Student: The target's only cysteine sits in a helix, and a nearby strand carries three phenylalanines in a row. How does an antibody fit that surface?

Tutor: We can follow an Fv against this target, a DUF2188 domain-containing protein from Rhodospirillaceae. Every structure and outcome here is a computer model's view of the interface, with no laboratory measurement behind it.

Student: Here is the target: MSRNSTNPIFWVSPHFDEWQVQTDGTDRPEALFDAKEDAVEWACRVAQHRSPGIVRVVDYHGNITSQFFFADMAGDQDRRPAA

And here is the starting Fv, our first baseline: VH: QVQLQESGPGLVKPSETLSLTCTVSGGSFKKTLGMWGWIRQPPGKGLEWIGSILLRVITNYNPSLKSRVTISVDTSKNQFSLKMNSMTAADTAVYYCARITQVIYDDEGNPVGYYFDYWGQGTLVTVSS VL: QSALTQPPSVSGAPGQRVAISCTGSSANIGSGINVHWYQQLPRTAPKLLIYGNKIRASGVPDRFSGSQSGTSASLVITGLQPEDEADYFCQSFDLSEALYVFGTGTKVTVL

Co-folded model of the target and the binder:
Amino acid sequence: MSRNSTNPIFWVSPHFDEWQVQTDGTDRPEALFDAKEDAVEWACRVAQHRSPGIVRVVDYHGNITSQFFFADMAGDQDRRPAA
Amino acid sequence: QVQLQESGPGLVKPSETLSLTCTVSGGSFKKTLGMWGWIRQPPGKGLEWIGSILLRVITNYNPSLKSRVTISVDTSKNQFSLKMNSMTAADTAVYYCARITQVIYDDEGNPVGYYFDYWGQGTLVTVSS
Amino acid sequence: QSALTQPPSVSGAPGQRVAISCTGSSANIGSGINVHWYQQLPRTAPKLLIYGNKIRASGVPDRFSGSQSGTSASLVITGLQPEDEADYFCQSFDLSEALYVFGTGTKVTVL
């Protein structure tokens, strides 16, 4: 039985000497960062705001190294993102 | 090897604010994909997750406690902290800090496996009536 | 708040096998959602015992094993020893609510 298949995925991946954030299924990155940590933080804040959503971090080989899940925040403006 | 140590007062008056600090040693707190959490255990009872913090700023709180809990980080001191307002006798418990980590690409494709791999010793907080 | 269900207690004589169940739902056990286990010796902090359903934490004897099937998980202790007398908690992450969920806890008594 399938789960809700439409949760947005935000990919954090290396791009040359930078790190990019790109929503799954789009043509272009939404943001670029020098540091991995800044890219991940930005992606997580966006995923929280647009909840529900998933952030997936990949390495230079395309392997997922971390993921973070953000639950639906409908009706709760004070809700903070999930770990 | 990461080590965690809670510190703070052991006694809090009703309606006052609890403030606890967890000092992290034996690893880099600034390795920034780490997640850190607070858990409590009333005497003789089970474990209750209070909240967590990712990347120094991204917090997640137990909905039953969210209105009165704040978790923050001081990276210069390798510390993260818990503030809990409006304490009552029901909040008497041992409070633990812990490191959160995750299982990635183990046996089952895309696993979801967040767990607490290192715990502090715990500190008893008593709320006196 | 939801909790994973465990039996309140189990017991066994030294050398025997005990099993501890941990029952949840499709939102928090199975389908890629892992279960982890903690041992809490009397008056001590919990210690990671098993993670990722079946992987023993460093230093944990091989008489401890974990498994997961459907929306349940199990911790098995074989060759039960007096020092195994402790409380045991399972834990997972509820994907739908983005919450950390602990089991209700099981006291293991060595007879």

Numbering runs sequentially along each chain. Where does the antibody sit?

Tutor: Heavy-chain CDR-H1 and CDR-H2 lie against the helix around target E37, V40, E41 and C44, and also reach target F68. CDR-H3 follows the stretch from target I64 to Q67, while light-chain L95 touches target F69.

Student: What is the expected effect of light-chain F93Y with Y100V?

Tutor: They are expected to diminish binding greatly. In CDR-L3, F93 only grazes target F69 and Y100 has no stable contact, yet the variant cannot be placed reliably. Those contacts don't explain the loss; the residues may support the loop or the pairing of the chains.

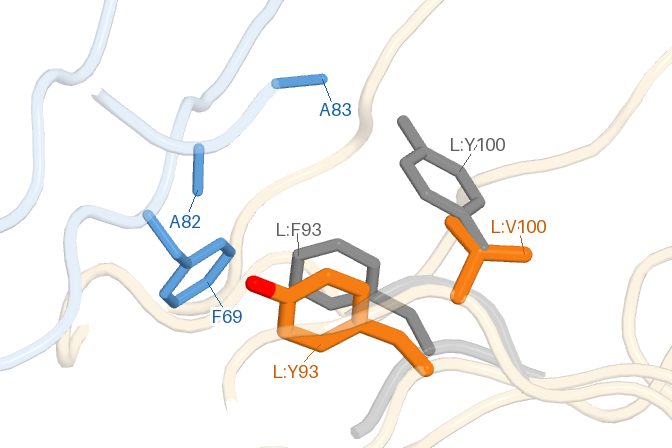
Light-chain F93Y and Y100V overlaid on the baseline pose near target F69, with old side chains gray, new ones orange and target residues blue. Dashes in these pictures mark polar contacts in a single prediction; the text goes by what most predictions agree on, which may be fewer bonds.

Student: Which way does binding move with heavy-chain T32S, I58V and G109I?

Tutor: Sharply upward in the prediction, so this becomes the baseline. In CDR-H2, I58 touches target C44, whereas the smaller V58 reaches E41, C44 and F70. S32 gives up target E37, which heavy-chain L55 picks up, and position 109 has no stable contact before or after. Valine may let the loop settle closer, but the three mutations share the credit.

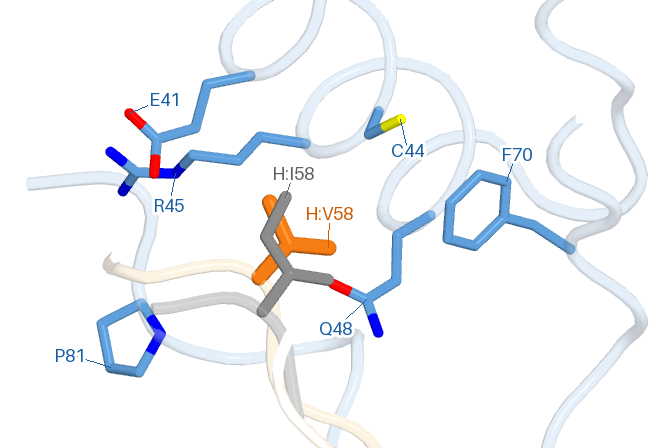
Heavy-chain I58V beside target E41, C44 and F70.

Student: Do heavy-chain L55H and D106M make a weaker binder?

Tutor: Yes, a much weaker one is predicted. L55 lies against target E37, V40 and E41. Histidine hydrogen-bonds to E41 but leaves the other two, and the pose shifts. M106 loses only a faint touch on target I64. A polar ring may be a poor substitute for leucine's broad nonpolar contact.

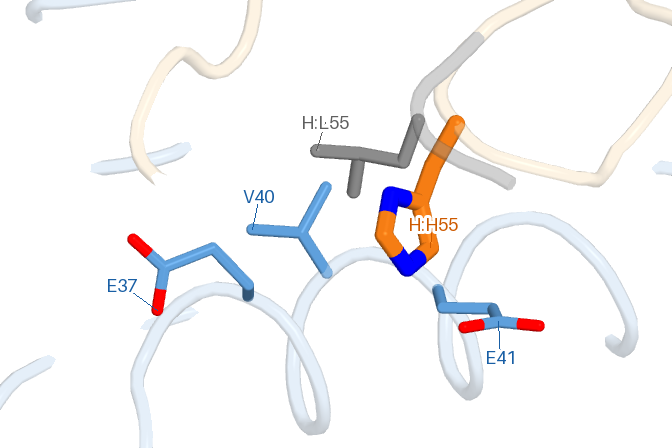
Heavy-chain L55H beside target E37, V40 and E41.

Student: What should I expect from heavy-chain Y114P with light-chain L95F?

Tutor: Essentially no effect on predicted binding, and the baseline stays. Y114, in CDR-H3, rests on target F69 and hydrogen-bonds to its backbone; proline does neither. Light-chain F95 still touches F69, and the pose shifts. Either the tyrosine is dispensable or the new arrangement compensates.

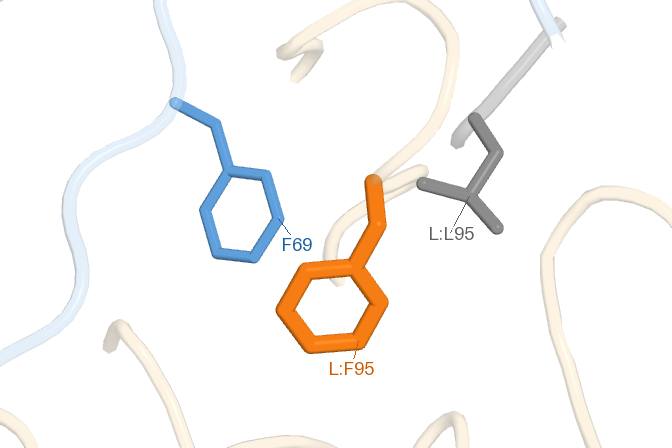
Light-chain L95F at target F69, with the old binder overlaid on the new pose.

Student: In which direction do heavy-chain R56P and V112T take binding?

Tutor: Steeply downward in the model, which finds no dependable pose. Heavy-chain R56 forms salt bridges with target D38 and E41, plus a backbone hydrogen bond to E41. Proline has neither the charge nor a backbone NH. Threonine also adds polarity where V112 meets target F69, so both could contribute.

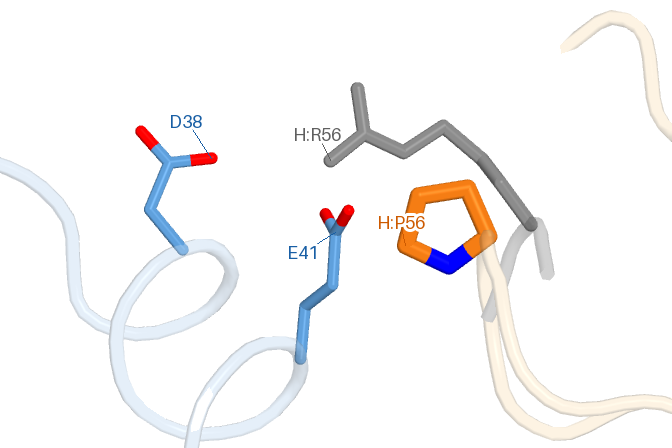
Heavy-chain R56P beside target D38 and E41.

Student: Is the binder weaker with heavy-chain R56P, V58I and Y114Q?

Tutor: Yes, far weaker by prediction. The pose shifts, and P56 makes no lasting contact. I58 trades target F70 for R45, while Q114 leaves F69 and bonds to the Q67 backbone. Both proline-56 variants fare badly, suggesting that the arginine matters, although neither isolates it.

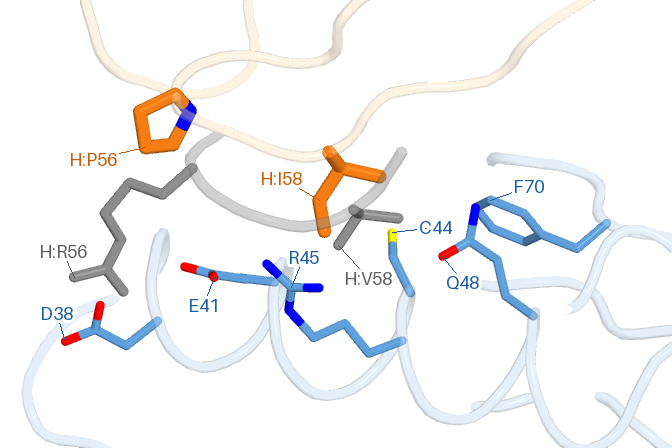
Heavy-chain V58I and R56P near target D38, E41, C44, R45 and F70.

Student: What effect is expected from heavy-chain L54I and V57Y?

Tutor: They are expected to enhance binding, and both are carried forward. Position 54 moves from target C44 and F68 to F68 and F70. Heavy-chain Y57 keeps the backbone bond to target E41 and adds contact with R45. The branched isoleucine may suit the aromatic pair, or the tyrosine may help by covering more helix.

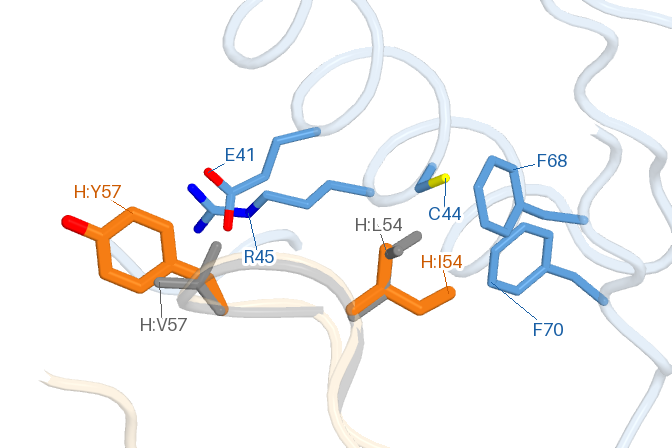
Heavy-chain L54I and V57Y near target E41, C44, R45, F68 and F70.

Student: Which way for heavy-chain I54D with light-chain F93Y?

Tutor: Far downward, as modelled, with no trustworthy pose. Aspartate would put a charge where I54 meets target F68 and F70, which is usually costly. However, F93Y, at the edge of target F69, also appears in an earlier poor variant and may share the blame.

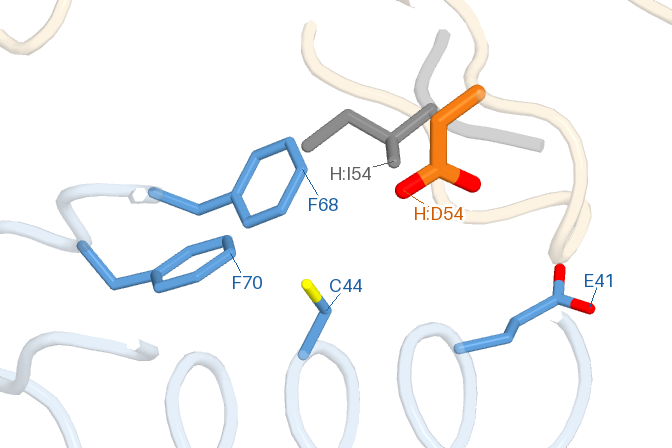
Heavy-chain I54D overlaid on the baseline pose near target F68 and F70.

Student: Do heavy-chain I54T and light-chain A27L weaken it?

Tutor: Yes, predicted binding is much weaker, and the placement is again uncertain. A27, in CDR-L1, has no regular target contact, so suspicion falls on position 54. Threonine is branched like isoleucine but smaller and polar, probably a poor match for the phenylalanines.

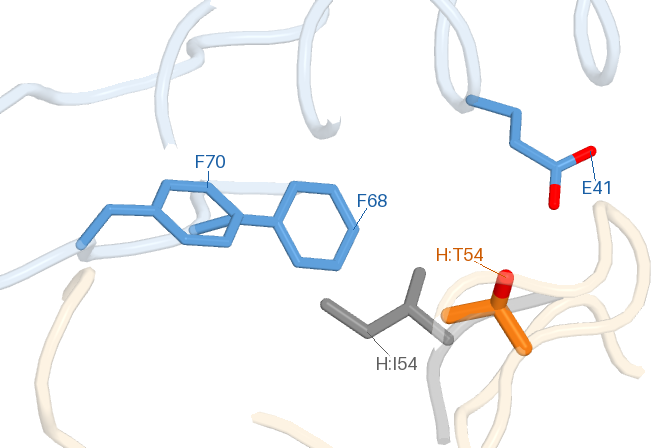
Heavy-chain I54T overlaid on the baseline pose near target F68 and F70.

Student: What do you expect of heavy-chain L33N with Y114S?

Tutor: A large drop in predicted binding. L33, in CDR-H1, lies against target K36 and V40, whereas asparagine just brushes S66 and F68. S114 loses the backbone bonds to target Q67 and F69 and the contact with F69, and the pose shifts. Loosening helix and strand together may be too much.

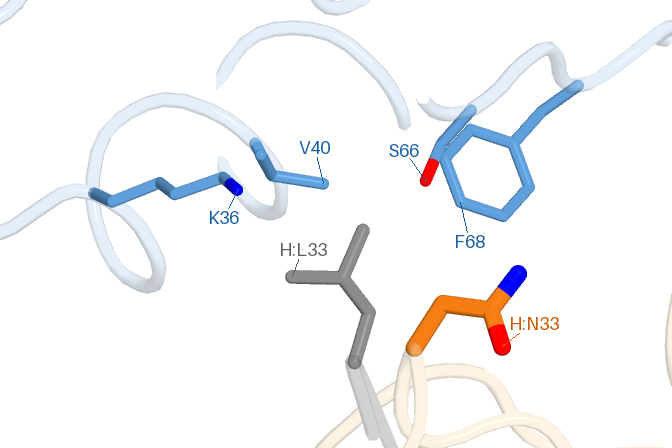
Heavy-chain L33N among target K36, V40, S66 and F68.

Student: And the direction for heavy-chain L33N with light-chain L95N?

Tutor: Strongly downward in the prediction. N33 again leaves target K36 and V40, and light-chain N95 only skims R3, F69 and A71, where leucine sits firmly on F69. Two nonpolar contacts give way to small amides, and their effects can't be separated.

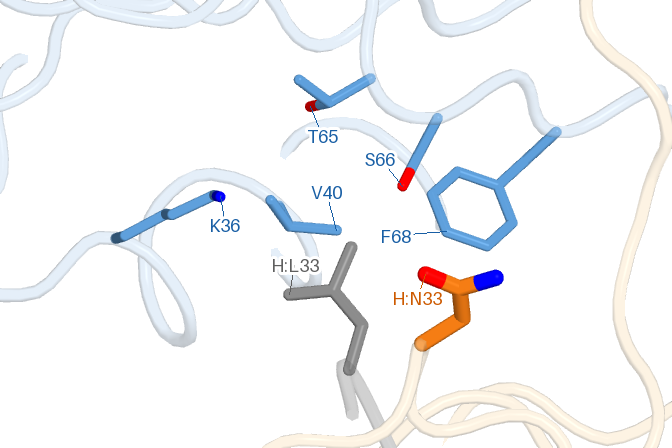
Heavy-chain L33N near target K36, V40, T65, S66 and F68.

Student: Do heavy-chain L33V and light-chain L95I give a weaker binder?

Tutor: Not weaker, just about equivalent in the model, so the baseline stands. V33 keeps target V40 and swaps K36 for F68. Light-chain I95 stays on target F69, though heavy-chain Y114 no longer packs there. Keeping both side chains nonpolar seems to preserve enough of the fit.

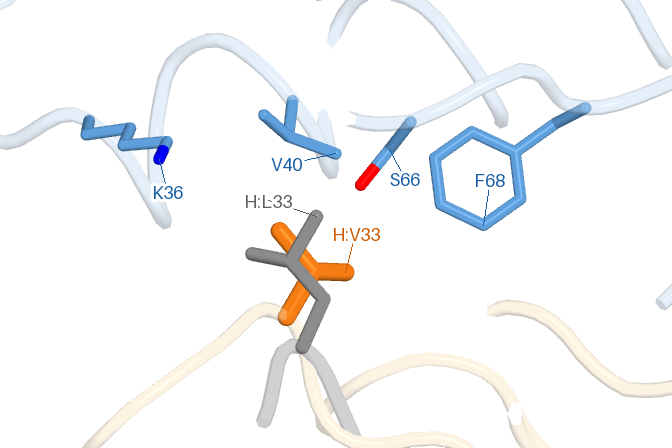
Heavy-chain L33V near target K36, V40 and F68.

Student: What is expected from heavy-chain I54A and L55Y with light-chain E97H?

Tutor: Greatly diminished binding is expected, with no convincing pose. Alanine probably leaves a gap at target F68 and F70, and tyrosine may crowd the leucine's place on E37, V40 and E41. Light-chain E97 has only a glancing contact with target A71, making the CDR-H2 pair the likelier cause.

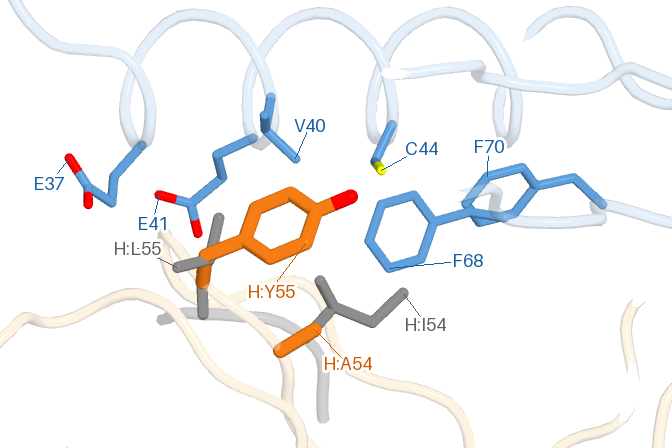
Heavy-chain L55Y and I54A overlaid on the baseline pose near target E37, V40, E41, F68 and F70.

Student: Where does binding go with heavy-chain Y57T and P111G?

Tutor: Upward: predicted binding improves, and this becomes the baseline. T57 gives up target R45 but adds a side-chain hydrogen bond to E41 alongside the backbone one. G111 keeps proline's backbone bond to target Q67. Nearby, heavy-chain I109 now touches target I64 and bonds to Q67, while heavy-chain I104 leaves target T65. The hydroxyl and a more flexible CDR-H3 could each help.

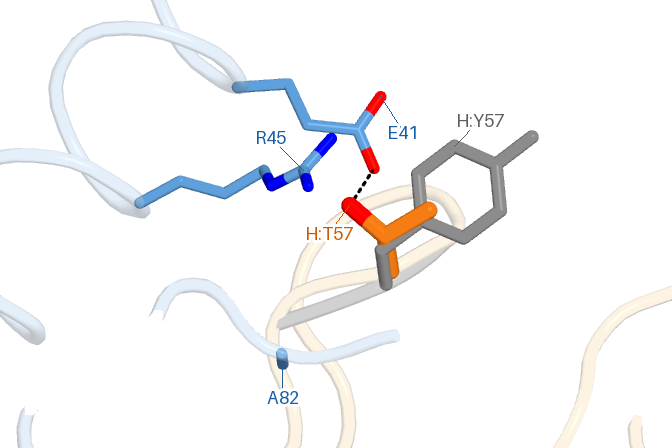
Heavy-chain Y57T beside target E41 and R45.

Student: Is it weaker with heavy-chain L33I and V112I plus light-chain A98K?

Tutor: Yes, much weaker as computed. I33 keeps target V40 but exchanges K36 and E37 for F68, and I112 stays on F69. Light-chain K98 moves from target A71 to D72 and M73. The pose shifts, and heavy-chain I109 loses target I64 and Q67. Perhaps the long lysine pulls CDR-H3 out of position, but the cause is unresolved.

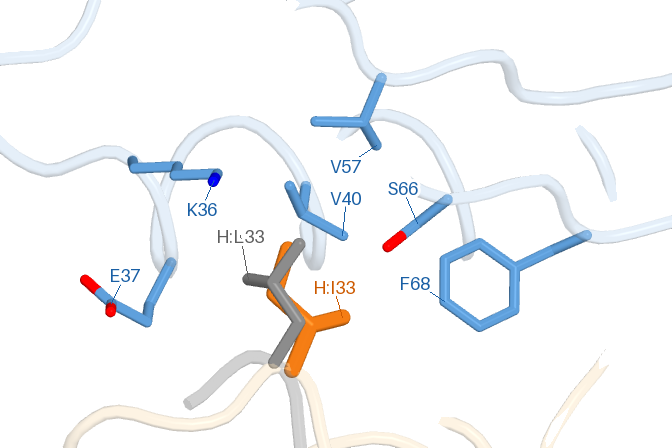
Heavy-chain L33I near target K36, E37, V40 and F68.

Student: What is the expected effect of heavy-chain L33N with light-chain L99Y?

Tutor: About none is expected, and the baseline is kept. N33 loses target K36, E37 and V40, while light-chain position 99 has no stable contact either way. Heavy-chain S32 picks up target K36, and heavy-chain T57 bonds to target R45. So leucine 33 is not essential here. The earlier L33N losses may reflect the accompanying mutations or the different baseline.

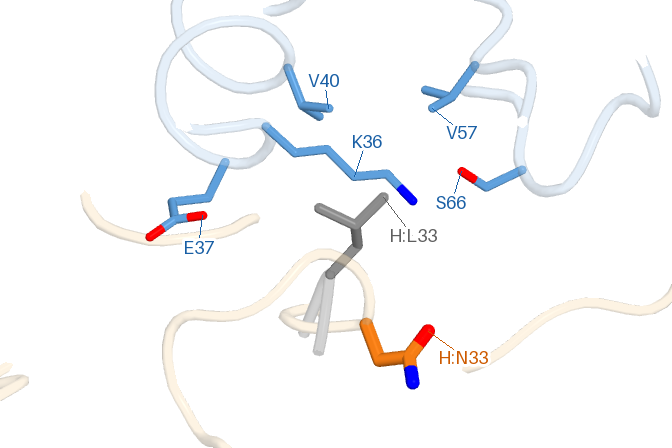
Heavy-chain L33N near target K36, E37 and V40.

Student: Which design is best overall?

Tutor: The one with heavy-chain T32S, L54I, V57T, I58V, G109I and P111G and an unchanged light chain. It is predicted to bind far better than the start, with a confidently modelled interface.

Its sequence is: VH: QVQLQESGPGLVKPSETLSLTCTVSGGSFKKSLGMWGWIRQPPGKGLEWIGSIILRTVTNYNPSLKSRVTISVDTSKNQFSLKMNSMTAADTAVYYCARITQVIYDDEINGVGYYFDYWGQGTLVTVSS VL: QSALTQPPSVSGAPGQRVAISCTGSSANIGSGINVHWYQQLPRTAPKLLIYGNKIRASGVPDRFSGSQSGTSASLVITGLQPEDEADYFCQSFDLSEALYVFGTGTKVTVL

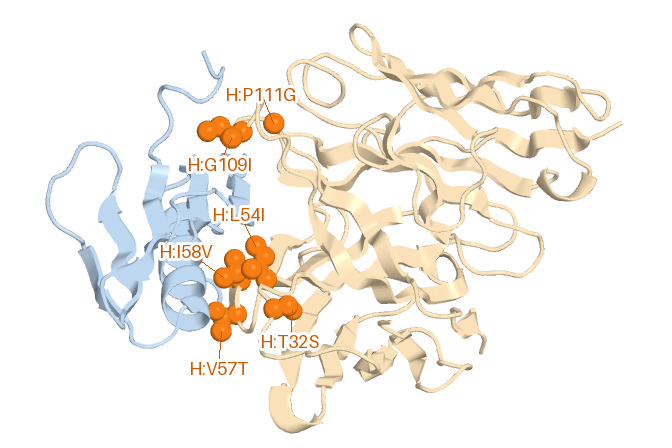
The final complex, with the target pale blue, the binder pale orange and side chains that differ from the start as orange spheres.

Student: So what does this target want from a binder?

Tutor: The predictions favor a CDR-H2 that is nonpolar in some places and polar in others. Heavy-chain I54, L55 and V58 supply medium-sized aliphatic side chains for target F68, V40, C44 and F70. Heavy-chain R56 offers a positive charge to target D38 and E41, and heavy-chain T57 gives E41 a hydroxyl.

Along the strand, they favor CDR-H3 hydrogen bonds to target Q67, with heavy-chain I109 on target I64 and nonpolar cover for target F69 from heavy-chain V112 and light-chain L95. Heavy-chain positions 33 and 114 tolerate change in some combinations.

Since mutations always come in groups, the cautions are inferences. The predictions argue against tiny, polar or charged residues at heavy-chain 54, rings at 55, proline at 56, tyrosine at light-chain 93, and giving up contact with the helix and target F69 at once.